# Designing a minibinder against a bacterial nucleotidyltransferase

A phenylalanine stands out on the target, a putative nucleotidyltransferase from bacteria, where it shares a helix with acidic, basic and nonpolar side chains.

Target sequence: MEYLTAAEKAALAELREELRKMLGDRLVGLYLYGSKARGDYGAGSDVDVAVIVKGLTGNLKKAVFDKAADIELERDLCLSTLVLSEEQFELLKRRERRIGLDIEREGVSLL

Starting binder, 76 residues: SLLEKLFRLMIAIAKRVGGGSSKEEFYEIIKDFNKDEIREAYRALKYLKEERKFGSEEGIKEAKKILKAIRKRHRR

This is the structural model for those sequences.
Amino acid sequence: MEYLTAAEKAALAELREELRKMLGDRLVGLYLYGSKARGDYGAGSDVDVAVIVKGLTGNLKKAVFDKAADIELERDLCLSTLVLSEEQFELLKRRERRIGLDIEREGVSLL
Amino acid sequence: SLLEKLFRLMIAIAKRVGGGSSKEEFYEIIKDFNKDEIREAYRALKYLKEERKFGSEEGIKEAKKILKAIRKRHRR
Repeated sequence: MEYLTAAEKAALAELREELRKMLGDRLVGLYLYGSKARGDYGAGSDVDVAVIVKGLTGNLKKAVFDKAADIELERDLCLSTLVLSEEQFELLKRRERRIGLDIEREGVSLL
Repeated sequence: SLLEKLFRLMIAIAKRVGGGSSKEEFYEIIKDFNKDEIREAYRALKYLKEERKFGSEEGIKEAKKILKAIRKRHRR
């Protein structure tokens, strides 16, 4: 993760650990993607994170968003969180949707 | 007043979540609020942004719920 600051790396490490505690084996993917993964970021670019969850419900989705928001506020940085079920992620990849391809081709697994 | 204070908080968080304020500007405004208030409002507005509900009828209802919850916590 060569394009991340120390603060961003620490935030992602905290996010990973909190999601592991909250989701357990439901956490099937956690990816850094977008400009910080590619190296084409600008000033003020978000850290783009995709969270892939087995058996995703609306309540779990909200809980993941809340955890990311807490870390964003605590560490004063910008996280953009995409939360998908395993099925949704496979569908994005199969339909060759841009976001699915970005994660598949350029994503860095944080797990 | 308490209502004016809550409007300032909601506006500050919405600007911060939308990328329209500096770190310094944001922290100057939120100094008057406790961490639980800030966290609850931040969570709700971030959720609305990520779900693309800003400005919708559903988003307005959620914003009203945030204000009510913050007001309840400020009753001391």

All structures and binding effects described here are computed predictions, with no experimental measurement behind them.

That phenylalanine is target Phe65. Along its helix the target also presents Lys61 and Lys62, nonpolar Ala69 and Leu73, and acidic Asp66, Asp70 and Glu72, followed by Asp76 in a loop and a strand containing Leu79, Ser80 and Thr81. The binder's third helix lies across this surface. Below, target residues are labelled as such, and all others are the binder's. Each design is built from and compared with the current lead, initially the starting binder, and substitutions carry forward only when a design takes over that role.

Design 1. Glutamine in place of Arg16, glutamate in place of Tyr42 and arginine in place of Lys46 are predicted to impair binding severely. In the current lead, Arg16 pairs with target Asp76, Tyr42 covers target Ala69 and Leu73, and both Tyr42 and Lys46 bond to target Glu72. The variant has no reliable pose. Repulsion between Glu42 and target Glu72 is plausible, but the three effects cannot be separated.

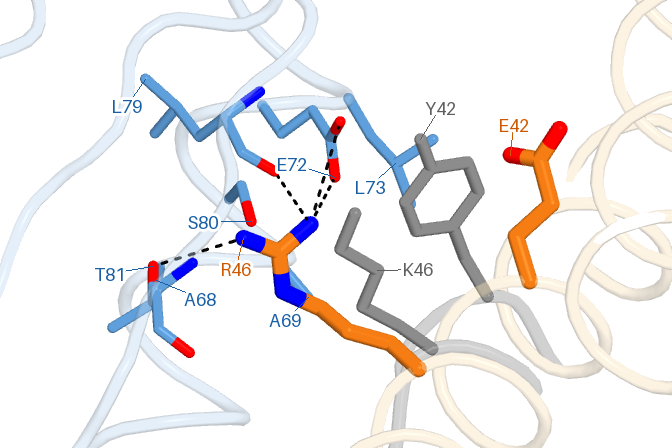
Arginine in place of Lys46 and glutamate in place of Tyr42, with old side chains gray, new ones orange, and target residues, including Ala69, Glu72 and Leu73, blue. Dashes in these pictures mark polar contacts in a single prediction; the text goes by what most predictions agree on, which may be fewer bonds.

Design 2. With aspartate in place of Glu50, predicted affinity decreases sharply. Glu50, on helix 3, rests against target Phe65, whereas the variant cannot be placed with confidence. Aspartate keeps the charge and is just one methylene shorter, so the contacts leave a loss this large unexplained.

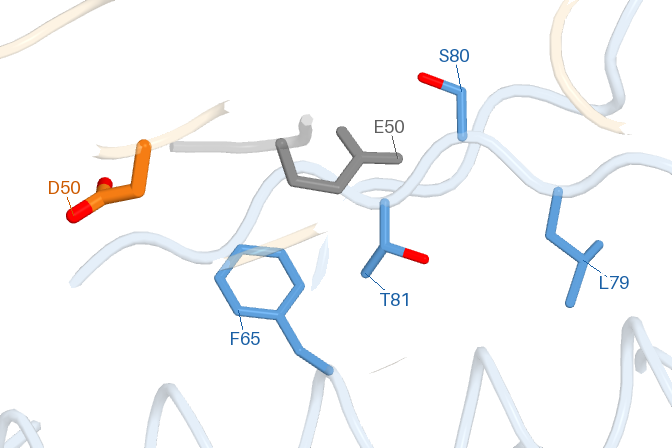
Aspartate in place of Glu50, overlaid on the earlier pose beside target Phe65 and Leu79 to Thr81.

Design 3. Leucine in place of Ile66 is predicted to improve binding greatly, and this becomes the current lead. Neither side chain at this helix 4 position steadily touches the target. Elsewhere, Lys46 gains a hydrogen bond to target Thr81, and Lys68 takes over from Arg16 and Lys23 in pairing with target Asp76. Leucine generally suits helices better than isoleucine, so it may act by adjusting how helix 4 sits.

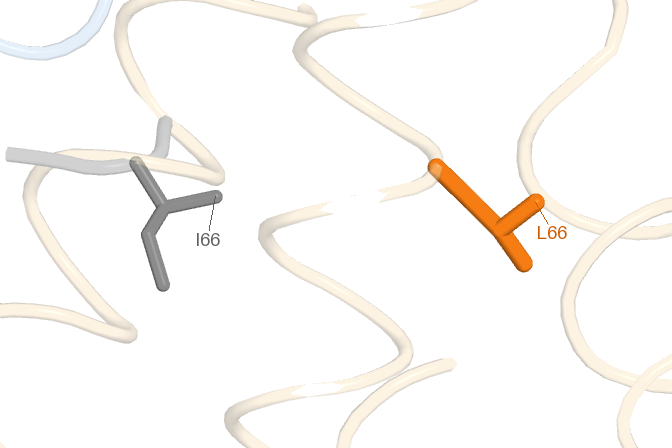
Leucine in place of Ile66, with the old binder overlaid on the new pose.

Design 4. Methionine in place of Arg39 and tyrosine in place of Lys72 bring a large decrease in predicted affinity. Position 39 trades contact with target Asp70 for target Leu73, while position 72 loses its salt bridge to target Asp76. The binder shifts, giving up its hydrogen bonds to target Thr81. Removing positive charges beside an acidic surface probably contributes.

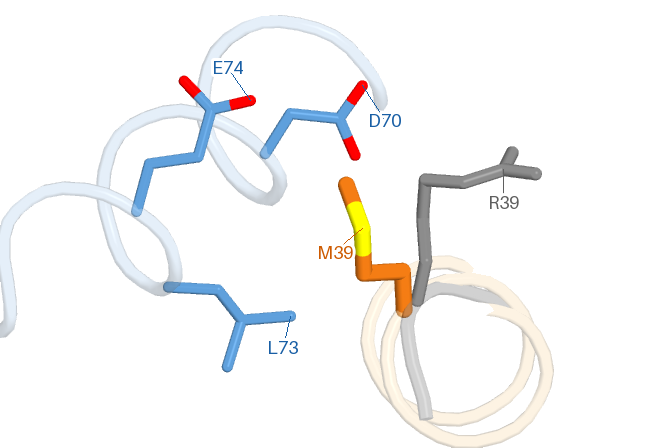
Methionine in place of Arg39, near target Asp70, Leu73 and Glu74.

Design 5. Tyrosine in place of Arg43, histidine in place of Glu50 and tryptophan in place of Arg71 are predicted to impair binding greatly. Arg43 forms salt bridges with target Asp66 and Asp70, Glu50 hydrogen-bonds to the backbone of target Thr81, and Arg71 leans on target Leu73. Rings may fit poorly where these flexible chains lie, though no dependable pose shows which matters.

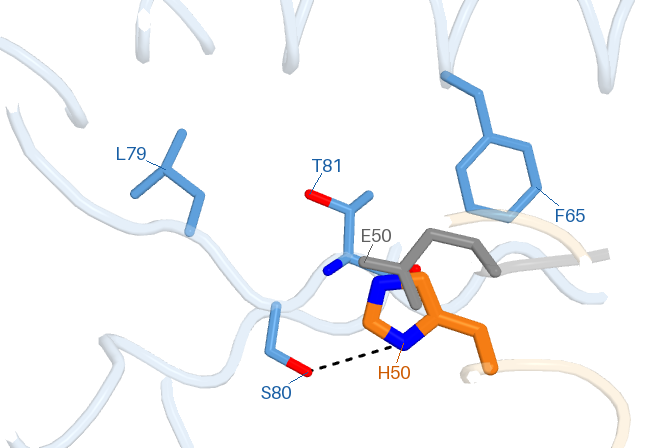
Histidine in place of Glu50, near target Phe65 and Leu79 to Thr81.

Design 6. With valine in place of Ile38, serine in place of Glu51 and valine in place of Leu67, predicted affinity decreases steeply. Val38 still reaches target Leu73, but position 67 loses its glancing contact there. Ser51 keeps neither the salt bridge to target Lys61 nor the contact with target Phe65, and the pose moves. All three side chains shrink, which may loosen the fit.

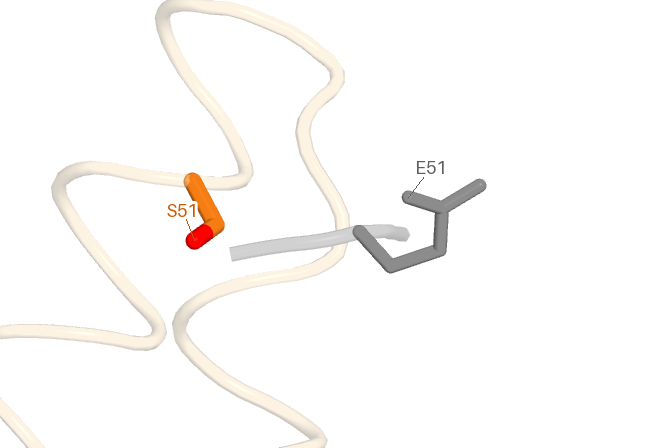
Serine in place of Glu51, with the old binder overlaid on the new pose.

Design 7. Lysine in place of Gly18 is predicted to impair binding. This helix 1 position has no lasting contact with the target before or after, although Lys68 stops packing against target Asp76. The cause is presumably indirect, perhaps a local backbone shape that favors glycine.

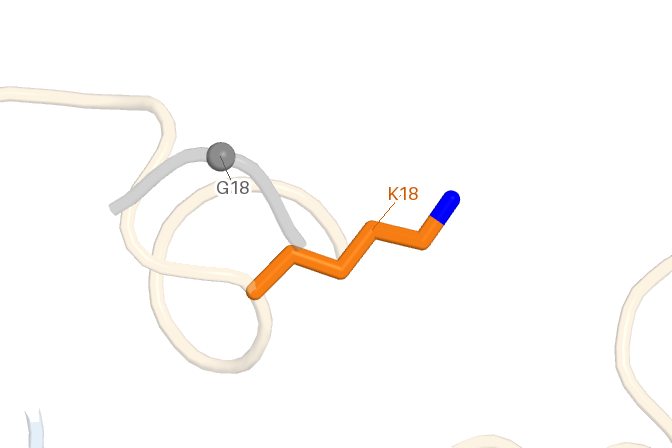
Lysine in place of Gly18, with the old binder superimposed on the new pose.

Design 8. Given glutamate in place of Gly20 and leucine in place of Ile70, predicted affinity decreases. Neither position, one in a loop and one in helix 4, engages the target in either design. Yet the binder moves, bringing Leu2 and Lys5 onto target Leu73 while Lys46 and Glu50 release target Thr81. The contacts do not reveal what drives the move.

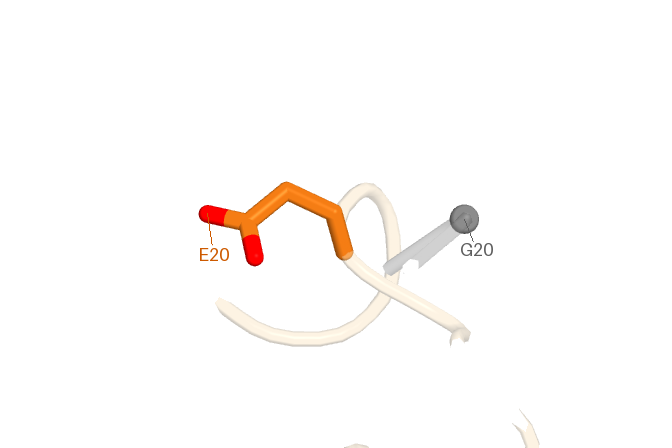
Glutamate in place of Gly20, with the old binder overlaid on the new pose.

Design 9. Asparagine in place of Tyr42, alanine in place of Arg43 and isoleucine in place of Glu50 are predicted to impair binding severely. Helix 3 gives up the ring over target Ala69 and Leu73, the charge facing target Asp66 and Asp70, and the carboxylate beside target Thr81. No trustworthy pose emerges, possibly because so much support goes at once.

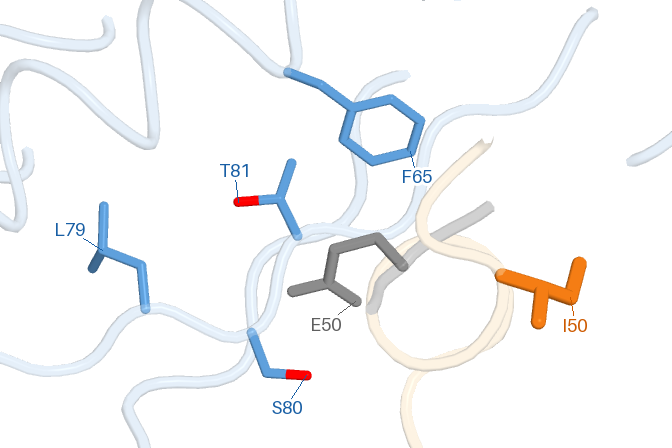
Isoleucine in place of Glu50, near target Phe65 and Leu79 to Thr81.

Design 10. With arginine in place of both Tyr47 and Lys64, predicted affinity decreases greatly. In the current lead, Tyr47 lies against target Phe65 and Lys64 pairs with target Glu72; the variant's placement is uncertain. Exchanging an aromatic ring for a positive charge near target Lys62 seems the more disruptive change, but it is not tested alone.

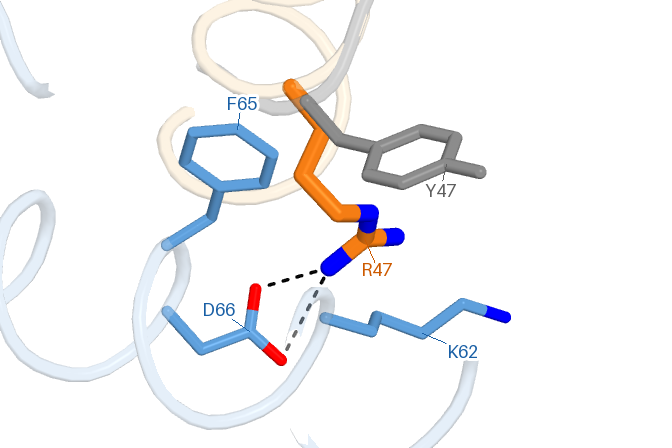
Arginine in place of Tyr47, near target Lys62, Phe65 and Asp66.

Design 11. Histidine in place of Arg43 and alanine in place of Glu50 leave predicted affinity essentially unchanged, so the current lead stays. His43 touches target Asp66 and hydrogen-bonds to target Asp70, without arginine's salt bridges. Ala50 still meets target Phe65 but loses target Thr81. Arg39 gains a salt bridge to target Asp70, which may offset these losses.

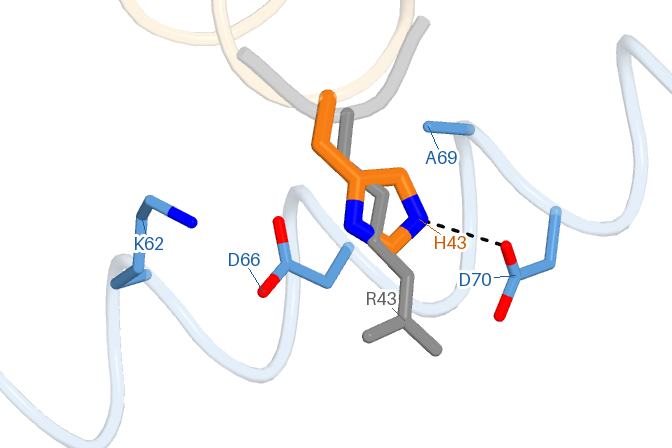
Histidine in place of Arg43, near target Lys62, Asp66, Ala69 and Asp70.

Design 12. Isoleucine in place of Leu67 is predicted to impair binding. Leucine only grazes target Leu73, isoleucine makes no steady contact, and Lys72 no longer packs against target Asp76. Isoleucine branches close to the backbone, like the valine of design 6, and that shape may sit poorly here in helix 4.

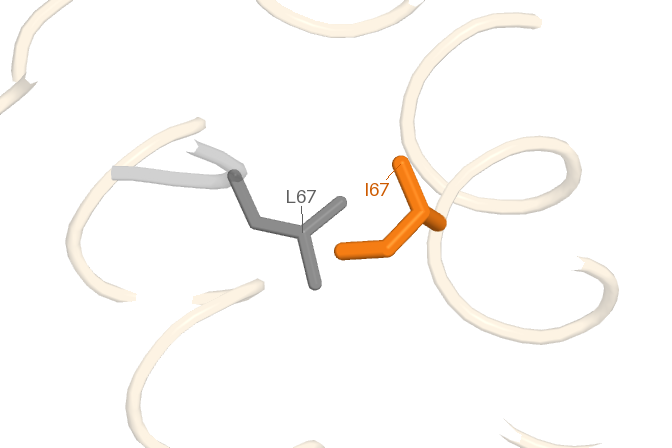
Isoleucine in place of Leu67, with the old binder superimposed on the new pose.

Design 13. Serine in place of Arg39, glycine in place of Tyr42 and aspartate in place of Glu50 produce a large decrease in predicted affinity. The original residues reach from target Asp70 and Leu73 across to target Phe65 and Thr81, whereas the variant finds no convincing pose. Glycine removes a broad ring and tends to weaken helices, though its share of the loss is unknown.

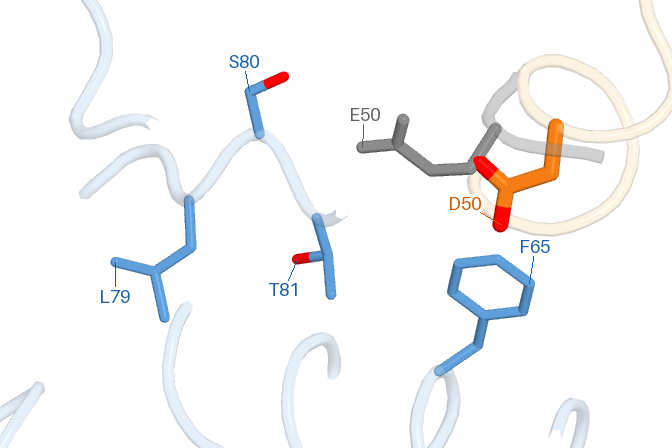
Aspartate in place of Glu50, overlaid on the earlier pose near target Phe65, Ser80 and Thr81.

Design 14. With tyrosine in place of Lys64, predicted affinity decreases. The salt bridge to target Glu72 disappears, and tyrosine finds no steady partner. The pose also shifts, breaking the hydrogen bonds from Lys46 and Glu50 to target Thr81. That wider rearrangement, perhaps prompted by the bulky ring, may account for the loss.

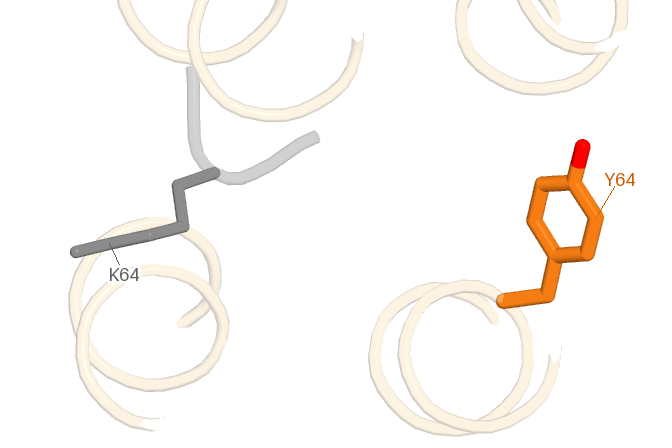
Tyrosine in place of Lys64, with the old binder overlaid on the new pose.

Design 15. Phenylalanine in place of Glu50 and leucine in place of Lys68 are predicted to impair binding. Phe50 touches target Lys61, Phe65 and Leu82, but its ring cannot reproduce the hydrogen bond to target Thr81. Leu68 loses lysine's links to target Asp76 and the backbone of target Leu77. In the shifted pose, the new packing apparently fails to repay these polar losses.

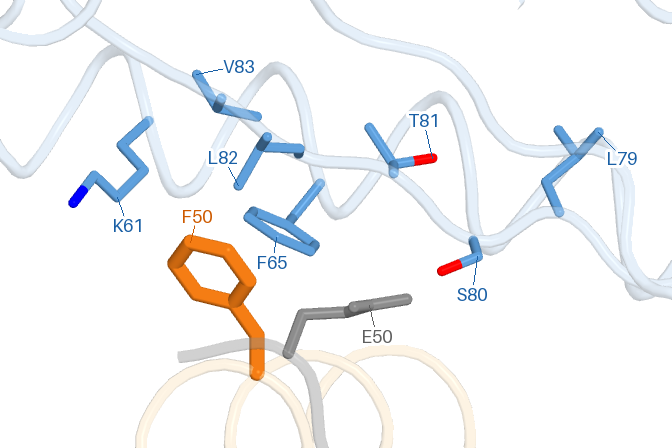
Phenylalanine in place of Glu50, near target Lys61, Phe65, Thr81 and Leu82.

Design 16. With aspartate in place of Glu50 and glutamate in place of Lys64, predicted affinity increases, making this the current lead. Asp50 keeps the contact with target Phe65 and the bond to target Thr81, and adds target Ser80. Arg43 gains target Ala69, and Arg71 reaches target Asp76 as Lys68 lets go. Charge alone would suggest a loss: the Lys64 salt bridge is gone, Glu64 approaches target Asp46, and Asp50 lies near target Glu72. Better packing may outweigh this. Unlike in design 2, Asp50 now comes with Leu66 and Glu64, so its effect probably depends on context.

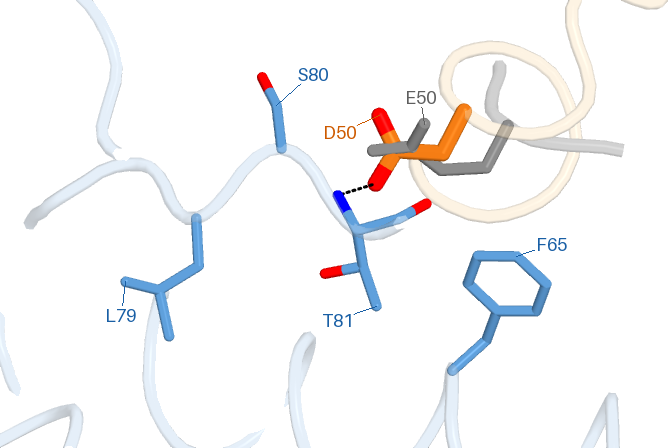
Aspartate in place of Glu50, near target Phe65, Leu79, Ser80 and Thr81.

Design 17. Methionine in place of Arg43 and leucine in place of Asp50 are predicted to impair binding drastically. These nonpolar side chains can supply neither the salt bridges to target Asp66 and Asp70 nor the hydrogen bond to target Thr81, and no reliable pose results. Design 11 may fare better because histidine keeps a polar link to the acids.

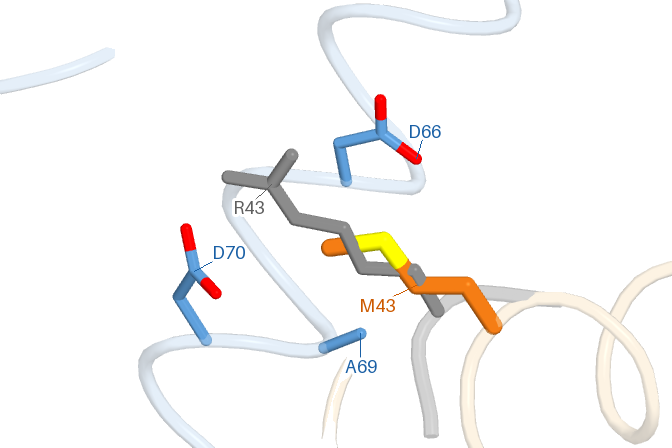
Methionine in place of Arg43, near target Asp66, Ala69 and Asp70.

Design 18. Tyrosine in place of Phe26, tryptophan in place of Phe33 and valine in place of the binder's Ala69 are predicted to improve binding, and all three are kept. These positions, in helix 2, a loop and helix 4, have no steady target contact in either design. Elsewhere, Arg71 gains packing against target Glu72 and Lys72 against target Asp76, while Arg39 leaves target Asp70. The larger side chains may reshape the binder's own packing, but none can be credited individually.

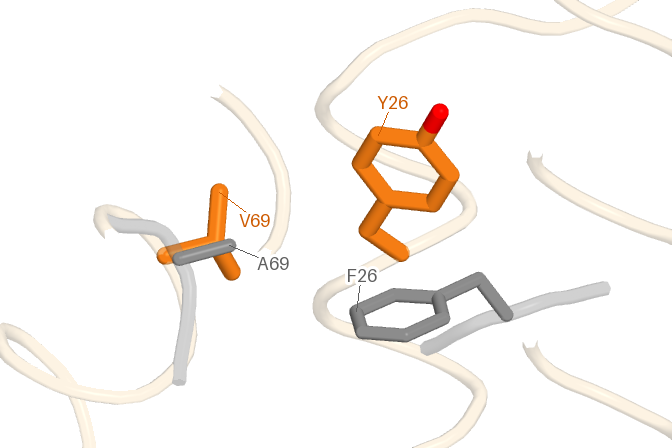
Tyrosine in place of Phe26 and valine in place of the binder's Ala69.

Design 18 is the best overall, with far higher predicted affinity than the starting binder. It carries Leu66 from design 3, Asp50 and Glu64 from design 16, and its own Tyr26, Trp33 and Val69.

Final sequence: SLLEKLFRLMIAIAKRVGGGSSKEEYYEIIKDWNKDEIREAYRALKYLKDERKFGSEEGIKEAEKLLKVIRKRHRR

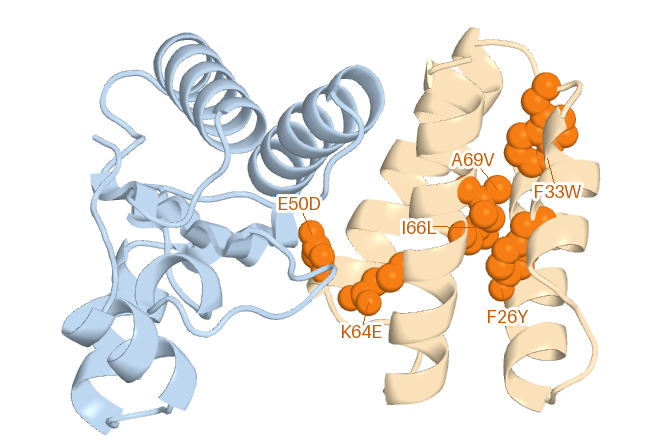
The final complex, with the target pale blue, the binder pale orange, and side chains that differ from the start as orange spheres.

The predictions favor a binder whose third helix matches the target's mix of nonpolar and charged patches. Aromatic Tyr42 covers target Ala69 and Leu73, with nonpolar Ile38 alongside, and Tyr47 meets target Phe65. Positive Arg43 and Lys46 face target Asp66, Asp70 and Glu72, while negative Glu51 pairs with target Lys61. Lys46 and an acid at position 50 hydrogen-bond to the target's strand, although the preferred length of that acid seems to depend on context, and Ala50 with His43 is tolerated. On helix 4, positive Arg71 and Lys72 suit target Asp76. Most of these preferences are inferred from contacts and grouped substitutions.

The predictions disfavor designs that remove either interface tyrosine, make positions 43 and 50 both nonpolar, strip positive charge from beside target Asp76, or replace Leu67, Gly18 or Gly20. They also reward attention to residues away from the contact surface, where leucine at position 66 gives the largest predicted gain without steadily touching the target.